# Nanobody variants against Trichinella major sperm protein

The target is the major sperm protein of the parasitic nematode Trichinella, or possibly one domain of it.

Target sequence: MPKPIPSELKTSPAERIVFNGPFEEKKNYPFSIINNGKEKIAYMIKLSNEMRTMCEPSHGVLDPGEKIWIRVHLEEFKPTVENTQPNTLTIEYCFPPEGSDKNFNPSWFRLNVIIRRKHVALEFNA

Starting nanobody sequence: QVQLQESGGGLVQPGGSLRLSCAASGFTFEFYAMNWVRQAPEKGLEWVSAITSDGGKTYYKDSVKGRFTVSRDNAKNTLYLQMNSLKPEDAAQYYCAKGLALKNGKYKYRGQGTQVTVSS

Structure prediction before any mutation:
Amino acid sequence: MPKPIPSELKTSPAERIVFNGPFEEKKNYPFSIINNGKEKIAYMIKLSNEMRTMCEPSHGVLDPGEKIWIRVHLEEFKPTVENTQPNTLTIEYCFPPEGSDKNFNPSWFRLNVIIRRKHVALEFNA
Amino acid sequence: QVQLQESGGGLVQPGGSLRLSCAASGFTFEFYAMNWVRQAPEKGLEWVSAITSDGGKTYYKDSVKGRFTVSRDNAKNTLYLQMNSLKPEDAAQYYCAKGLALKNGKYKYRGQGTQVTVSS
């Protein structure tokens, strides 16, 4: 029996988050995610530069129709041409096992499940 | 609740080695980058090393590059710092820390530390 796949996770903003300079102090940017599907999903966030950015929360479980806010925290840094190239925030999501509660378990992403990904660019405008 | 417990400090002669460990619990360790920071007497916290959540990249303060190696075992929820060729200026209380530094240079989640003493 083929496993179902999660409905597309929606984010706001849909494509990119822009941090405006100067970058001499820490910043944060709230964005939202919503589970528009009919089934509970588990999600986790991957950041291409974990030394400069962190998400709060970085993982969780969303009930059908649930919308949450996530803060992207940005470390202060001295901009250069190389280090102002865009980063990527990736939300990986899957169906957790049937009957699971809302206690996120990272092993769910190592099971034989279909993992969908939603990419959001992190851009730095110096 | 986040719990971090450092161990492995001690007294060593210059040129010697120590291996620090940090046992983590109360959070999903494998999802977070981890840091080693240190504090010498009457000084502020100094960042030493960092490692990405999957262990794929490591970062070091210039003064410890080539001498210190950070690693992690996500199956055991443990962070490590191998310190070789120790110098008197490395003497400090060493802490492991989760996440990014706060504006004041402190870390919201860190352990109680383990003392490293380097003397002849």

The site has two main patches. Target Met44, Ser58, His59, Phe104, Pro106 and Arg110 face the nanobody's CDR1 loop, while target Glu50, Met51, Arg52 and Met54 face CDR2 and CDR3. Numbering is sequential along each chain and follows no antibody scheme.

All structures and effects on binding described here are computed predictions, not laboratory measurements. Each variant makes replacements in the 120-residue binder and is compared with the template, the best design so far.

1. What follows from changing phenylalanine 31 to tyrosine in CDR1 and lysine 103 to valine in CDR3? Result: The variant ranks lower, and no reliable complex is predicted. In the template, binder Phe31 rests against target Met44, His59, Phe104 and Pro106, while binder Lys103 only grazes target Lys26. A hydroxyl may suit the largely nonpolar patch poorly, but either replacement could be responsible.

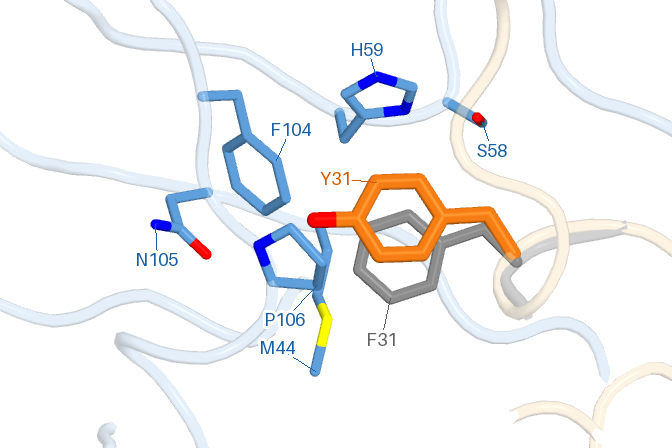
Phenylalanine 31 to tyrosine is overlaid on the template's pose, with the old side chain gray, the new one orange and target residues, including Met44, His59, Phe104 and Pro106, blue. Each close-up shows one of several predicted models, with close polar atoms joined by dashes; the discussion ignores those that don't recur across predictions.

2. How does CDR2 take isoleucine 51 to tyrosine together with threonine 52 to isoleucine? Result: This pair ranks lower. Both original residues lightly brush target Met51, and binder Thr52 also brushes target Glu50. The variant cannot be placed with confidence, so crowding by the larger side chains is only a possibility.

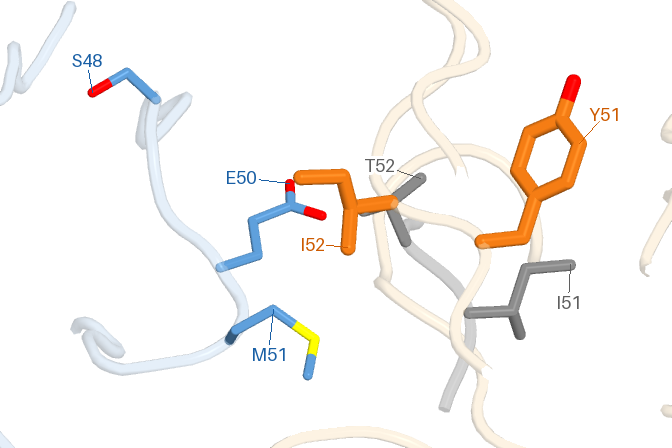
Isoleucine 51 to tyrosine and threonine 52 to isoleucine appear beside target Ser48, Glu50 and Met51.

3. What is the effect of phenylalanine 31 to glutamate with leucine 100 to threonine? Result: The design ranks lower and has no dependable pose. Binder Leu100, in CDR3, originally lies against target Arg52, Met54 and His73. Both replacements trade a hydrophobic side chain for a smaller, more polar one, which may cost packing at both patches.

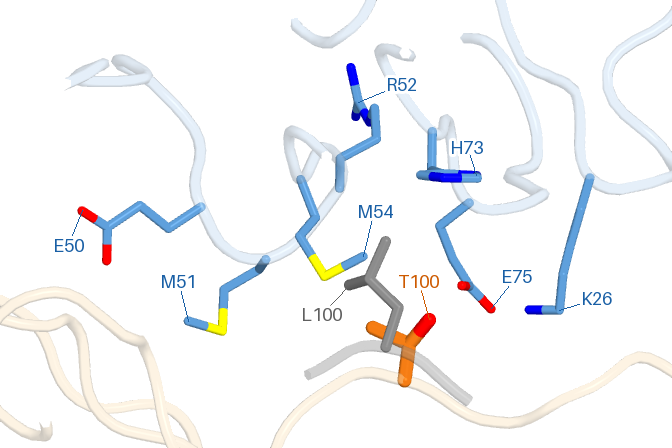
Leucine 100 to threonine is overlaid on the template's pose near target Arg52, Met54 and His73.

4. Where does tyrosine 32 to valine, paired with leucine 100 to lysine, place the design? Result: It ranks lower, with its position on the target uncertain. Binder Tyr32 in CDR1 hydrogen-bonds to target Ser58, which a valine side chain cannot do. Lysine could also bring a positive charge close to target Arg52.

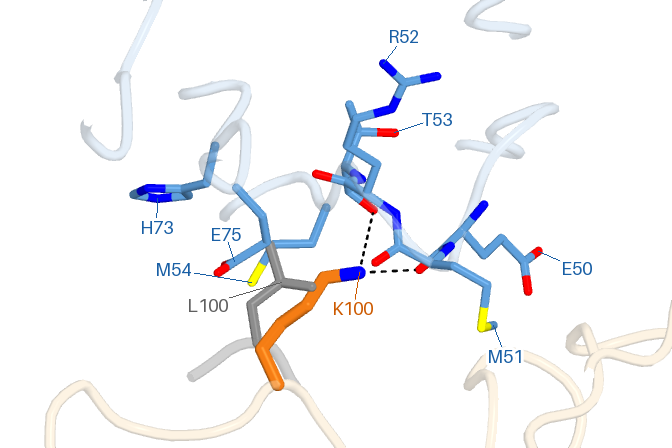
Leucine 100 to lysine is shown with target Arg52, Met54, His73 and Glu75.

5. What does alanine 101 to glutamine do in CDR3? Result: The variant ranks about the same, and the starting design remains the template. The binder's backbone hydrogen bond to target Lys26 persists, and another forms to target Glu75. Both use the main chain at this position, which may be why the longer side chain matters little.

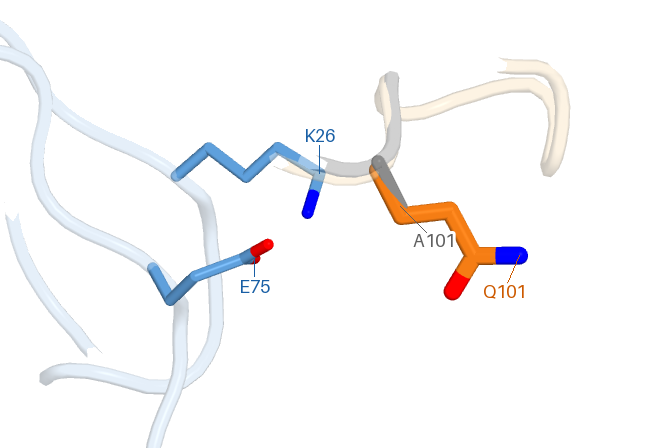
Alanine 101 to glutamine is shown with target Lys26 and Glu75.

6. How does phenylalanine 31 to histidine fare alongside tyrosine 59 to phenylalanine? Result: Together they rank lower, without a trustworthy arrangement of the two proteins. Histidine offers a more polar ring to the patch around target Met44 and Phe104. Binder Tyr59, which leans on target Met51 from CDR2, loses its hydroxyl. The two effects cannot be separated.

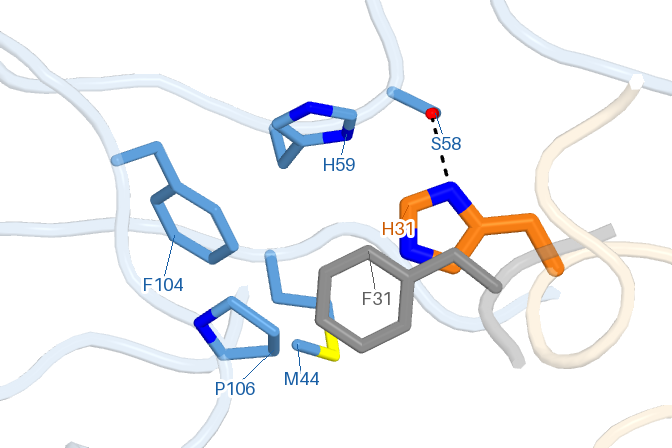
Phenylalanine 31 to histidine appears among target Met44, His59, Phe104 and Pro106.

7. What happens when phenylalanine 31 to tyrosine accompanies leucine 100 to serine? Result: The combination ranks lower, and its pose is unresolved. Serine is probably too small to cover target Arg52, Met54 and His73 as leucine does. Tyrosine at binder position 31 again comes with a second replacement, so its own effect is unknown.

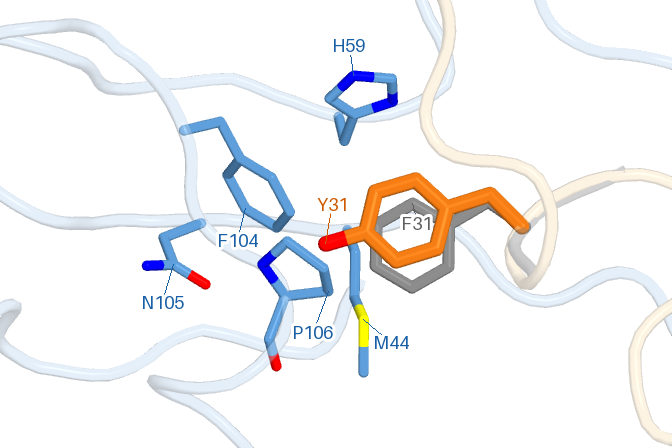
Phenylalanine 31 to tyrosine is laid onto the template's pose beside target Met44, His59, Phe104 and Pro106.

8. What comes of glutamate 30 to proline in CDR1 and serine 53 to glycine in CDR2? Result: The variant ranks lower and yields no convincing complex. In the template, binder Glu30 forms a salt bridge with target Arg110, and binder Ser53 hydrogen-bonds to target Glu50 through both backbone and side chain. The replacements remove the charge and the hydroxyl, and may also alter the loop shapes.

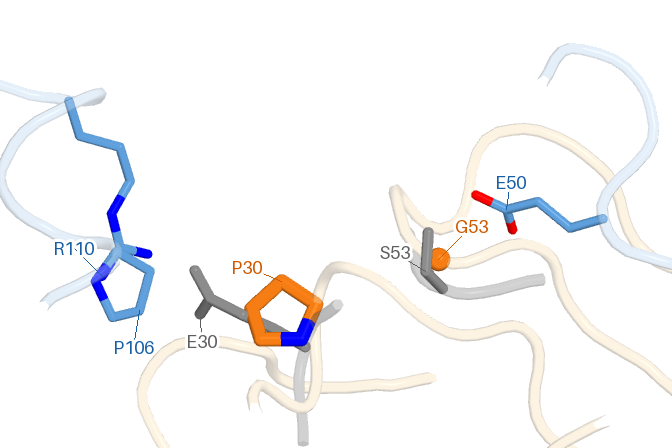
Glutamate 30 to proline and serine 53 to glycine are shown with target Glu50, Pro106 and Arg110.

9. How does phenylalanine 31 to leucine compare with the template? Result: It ranks far higher and becomes the new template. Where phenylalanine touches target Met44, His59, Phe104 and Pro106, leucine rests only against His59. The contacts alone do not explain the gain. A smaller, more flexible hydrophobic side chain may let CDR1 settle more comfortably.

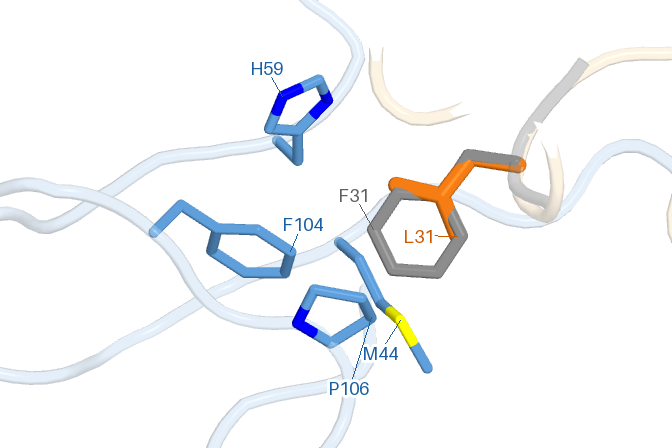
Phenylalanine 31 to leucine appears among target Met44, His59, Phe104 and Pro106.

10. What is the effect of glycine 99 to aspartate in CDR3? Result: The design ranks far lower. Glycine scarcely reaches target Met54, whereas aspartate presses against it. Putting a carboxylate against a nonpolar side chain is probably costly, and the loop may also need glycine's backbone freedom.

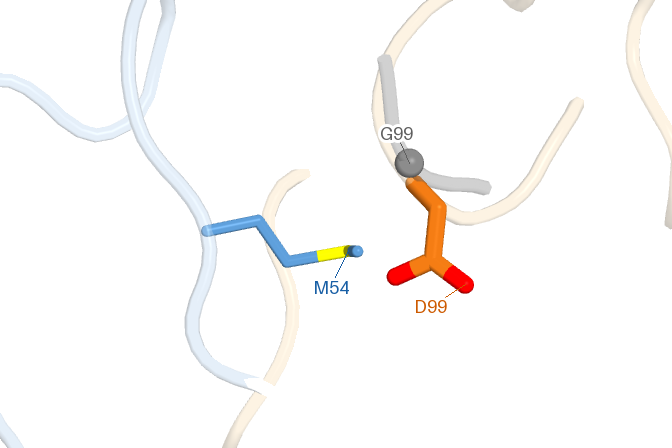
Glycine 99 to aspartate is shown beside target Met54.

11. Where do tyrosine 32 to serine and leucine 100 to tyrosine leave the design? Result: It ranks far lower. Binder position 32 loses its hydrogen bond to target Ser58 and keeps no consistent contact. In this template binder Leu100 meets target Arg52, Thr53, Met54, His73 and Glu75, but tyrosine retains only Met54 and Glu75. Losses at either patch could account for the drop.

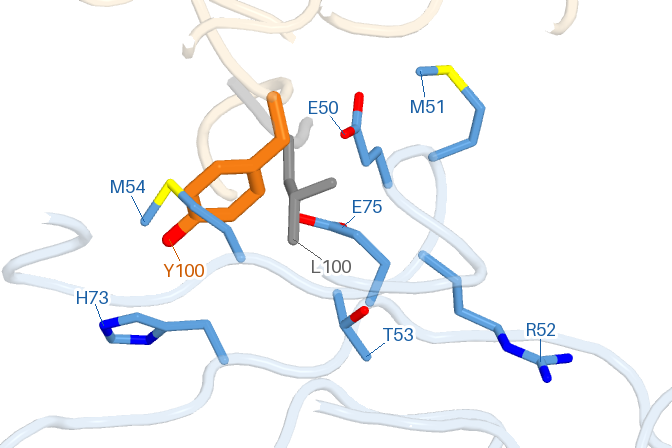
Leucine 100 to tyrosine appears with target Arg52, Thr53, Met54, His73 and Glu75.

12. How does CDR1 take glutamate 30 to valine with leucine 31 to valine? Result: This pair ranks lower. Binder Val30 keeps glutamate's contact with target Pro106 but cannot form the salt bridge to Arg110. Binder Val31 touches target Met44 in place of His59. The missing charge pair is a plausible cause, though the shorter side chain at 31 may contribute.

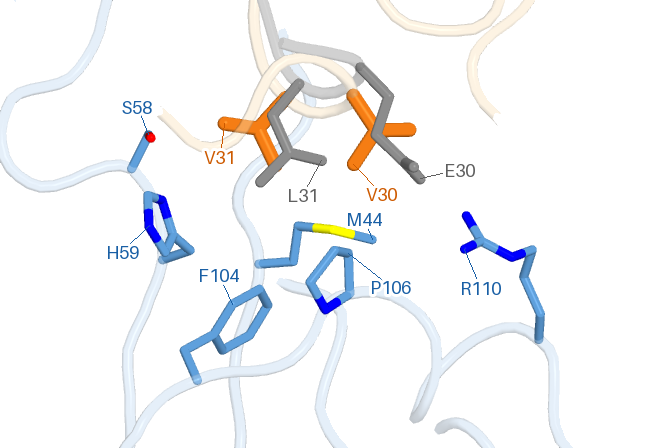
Glutamate 30 to valine and leucine 31 to valine are shown with target Met44, His59, Pro106 and Arg110.

13. What follows from threonine 28 to valine and alanine 33 to leucine, both in CDR1? Result: The variant ranks higher, and both replacements are carried forward. Binder Thr28 touches only target Pro106, while valine also reaches His59 and Phe104. Binder Leu33 lies against target Glu50 and Met51, which alanine hardly reaches. Elsewhere, binder Thr52 gains contact with target Glu50, and binder Leu100 loses target Arg52. Added nonpolar packing probably helps, though neither replacement is tested alone.

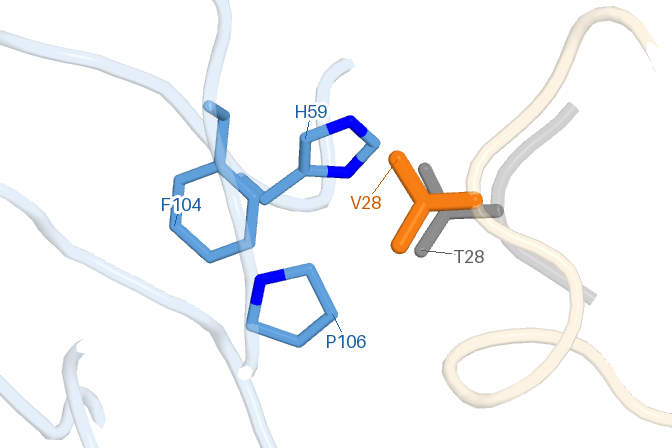
Threonine 28 to valine appears beside target His59, Phe104 and Pro106.

14. What happens with tyrosine 32 to phenylalanine and serine 53 to glycine? Result: The design ranks lower. Binder Phe32 still touches target Ser58 and His59 but lacks the hydrogen bond to Ser58, and binder Gly53 keeps only the backbone bond to target Glu50. Binder Trp47 gains contact with target Met51, while binder Leu31 loses one it has with target Phe104 in this template. The pattern suggests that at least one of the two hydroxyls is useful.

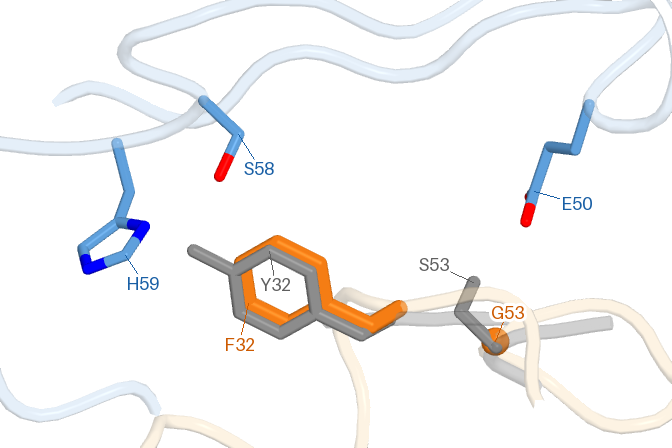
Tyrosine 32 to phenylalanine and serine 53 to glycine are shown with target Glu50, Ser58 and His59.

15. How does valine 28 to histidine fare with leucine 100 to proline? Result: The pair ranks higher and gives the new template. Binder His28 keeps valine's contacts with target His59, Phe104 and Pro106 and adds a hydrogen bond to the Phe104 backbone. Binder Pro100 sits against target Arg52 and Met54, whereas leucine in the preceding template meets Met51 and Glu75. Binder Trp47 and Ala101 now touch target Met51, with Ala101 also forming a backbone-to-backbone hydrogen bond to it. Binder Leu31, Tyr32 and Thr52 lose contact with target Phe104, His59 and Glu50, respectively. Proline may hold CDR3 in a suitable shape, but its share cannot be separated from histidine's.

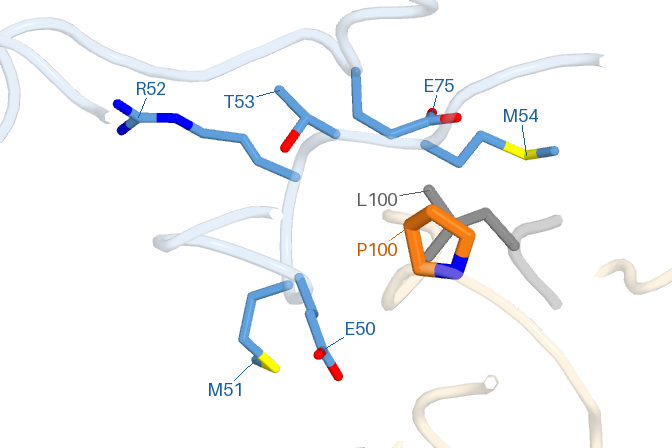
Leucine 100 to proline appears with target Met51, Arg52, Met54 and Glu75.

16. What comes of leucine 31 to valine with tyrosine 59 to alanine? Result: The variant ranks far lower, and the binder shifts on the target. Binder position 31 moves from target His59 to Pro106. Binder Ala59 still touches target Met51, but binder Trp47 and Ala101 lose their contacts with it, including the backbone hydrogen bond. Binder Tyr32 and Thr52 regain target His59 and Glu50, respectively. The large ring at 59 may support the cluster around target Met51, although either replacement could drive the shift.

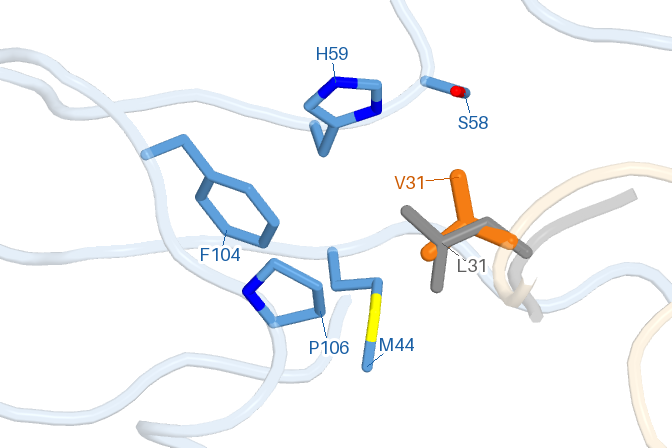
Leucine 31 to valine is shown among target Met44, His59, Phe104 and Pro106.

17. Where does histidine 28 to valine, paired with serine 53 to isoleucine, place the design? Result: It ranks lower. Binder Val28 preserves the packing but loses the hydrogen bond to the target Phe104 backbone. Binder Ile53 lies against target Lys46 and Glu50 and keeps the backbone bond to Glu50, without serine's side-chain bond. Binder Leu31 gains target Met44 and Phe104, and binder Thr52 gains target Glu50. The extra packing apparently does not make up for the lost hydrogen bonds.

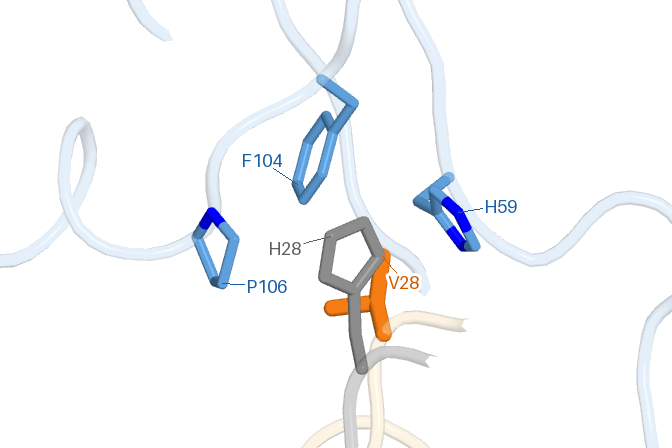
Histidine 28 to valine appears beside target His59, Phe104 and Pro106.

The best design overall is variant 15, which ranks far higher than the start and has a confidently predicted interface. Relative to the start, it carries threonine 28 to histidine, phenylalanine 31 to leucine, alanine 33 to leucine and leucine 100 to proline.

Final sequence: QVQLQESGGGLVQPGGSLRLSCAASGFHFELYLMNWVRQAPEKGLEWVSAITSDGGKTYYKDSVKGRFTVSRDNAKNTLYLQMNSLKPEDAAQYYCAKGPALKNGKYKYRGQGTQVTVSS

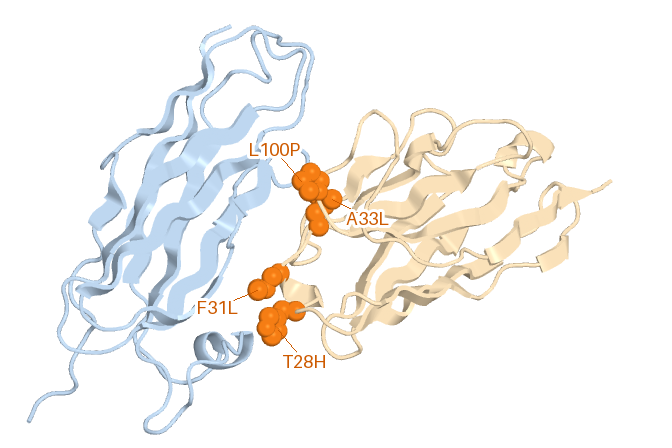
The whole final complex shows the target in pale blue and the binder in pale orange, with side chains that differ from the start as orange spheres.

At the patch around target His59, the predictions favor a CDR1 that combines moderate packing with specific polar bonds. Leucine at binder position 31 has the clearest support, since it outranks phenylalanine as a single replacement. Paired replacements give less direct support to binder His28 bonding to the target Phe104 backbone, binder Glu30 pairing with target Arg110, and binder Tyr32 bonding to target Ser58.

At the other patch, they favor surrounding target Met51 with nonpolar and aromatic groups, here binder Leu33, framework Trp47, Tyr59 and Ala101. They also favor a small hydroxyl-bearing residue at binder position 53 for target Glu50, and binder Gly99 and Pro100 beside target Met54. Binder Leu102 and Lys103 extend the modelled interface to target Glu75 and Glu76.

The predictions argue against aspartate at binder position 99. More tentatively, because these replacements come in pairs, they disfavor polar residues or valine at 31, alanine at 59, and serine, threonine, lysine or tyrosine at 100, as well as removing the side-chain polar bonds at 28, 30, 32 and 53.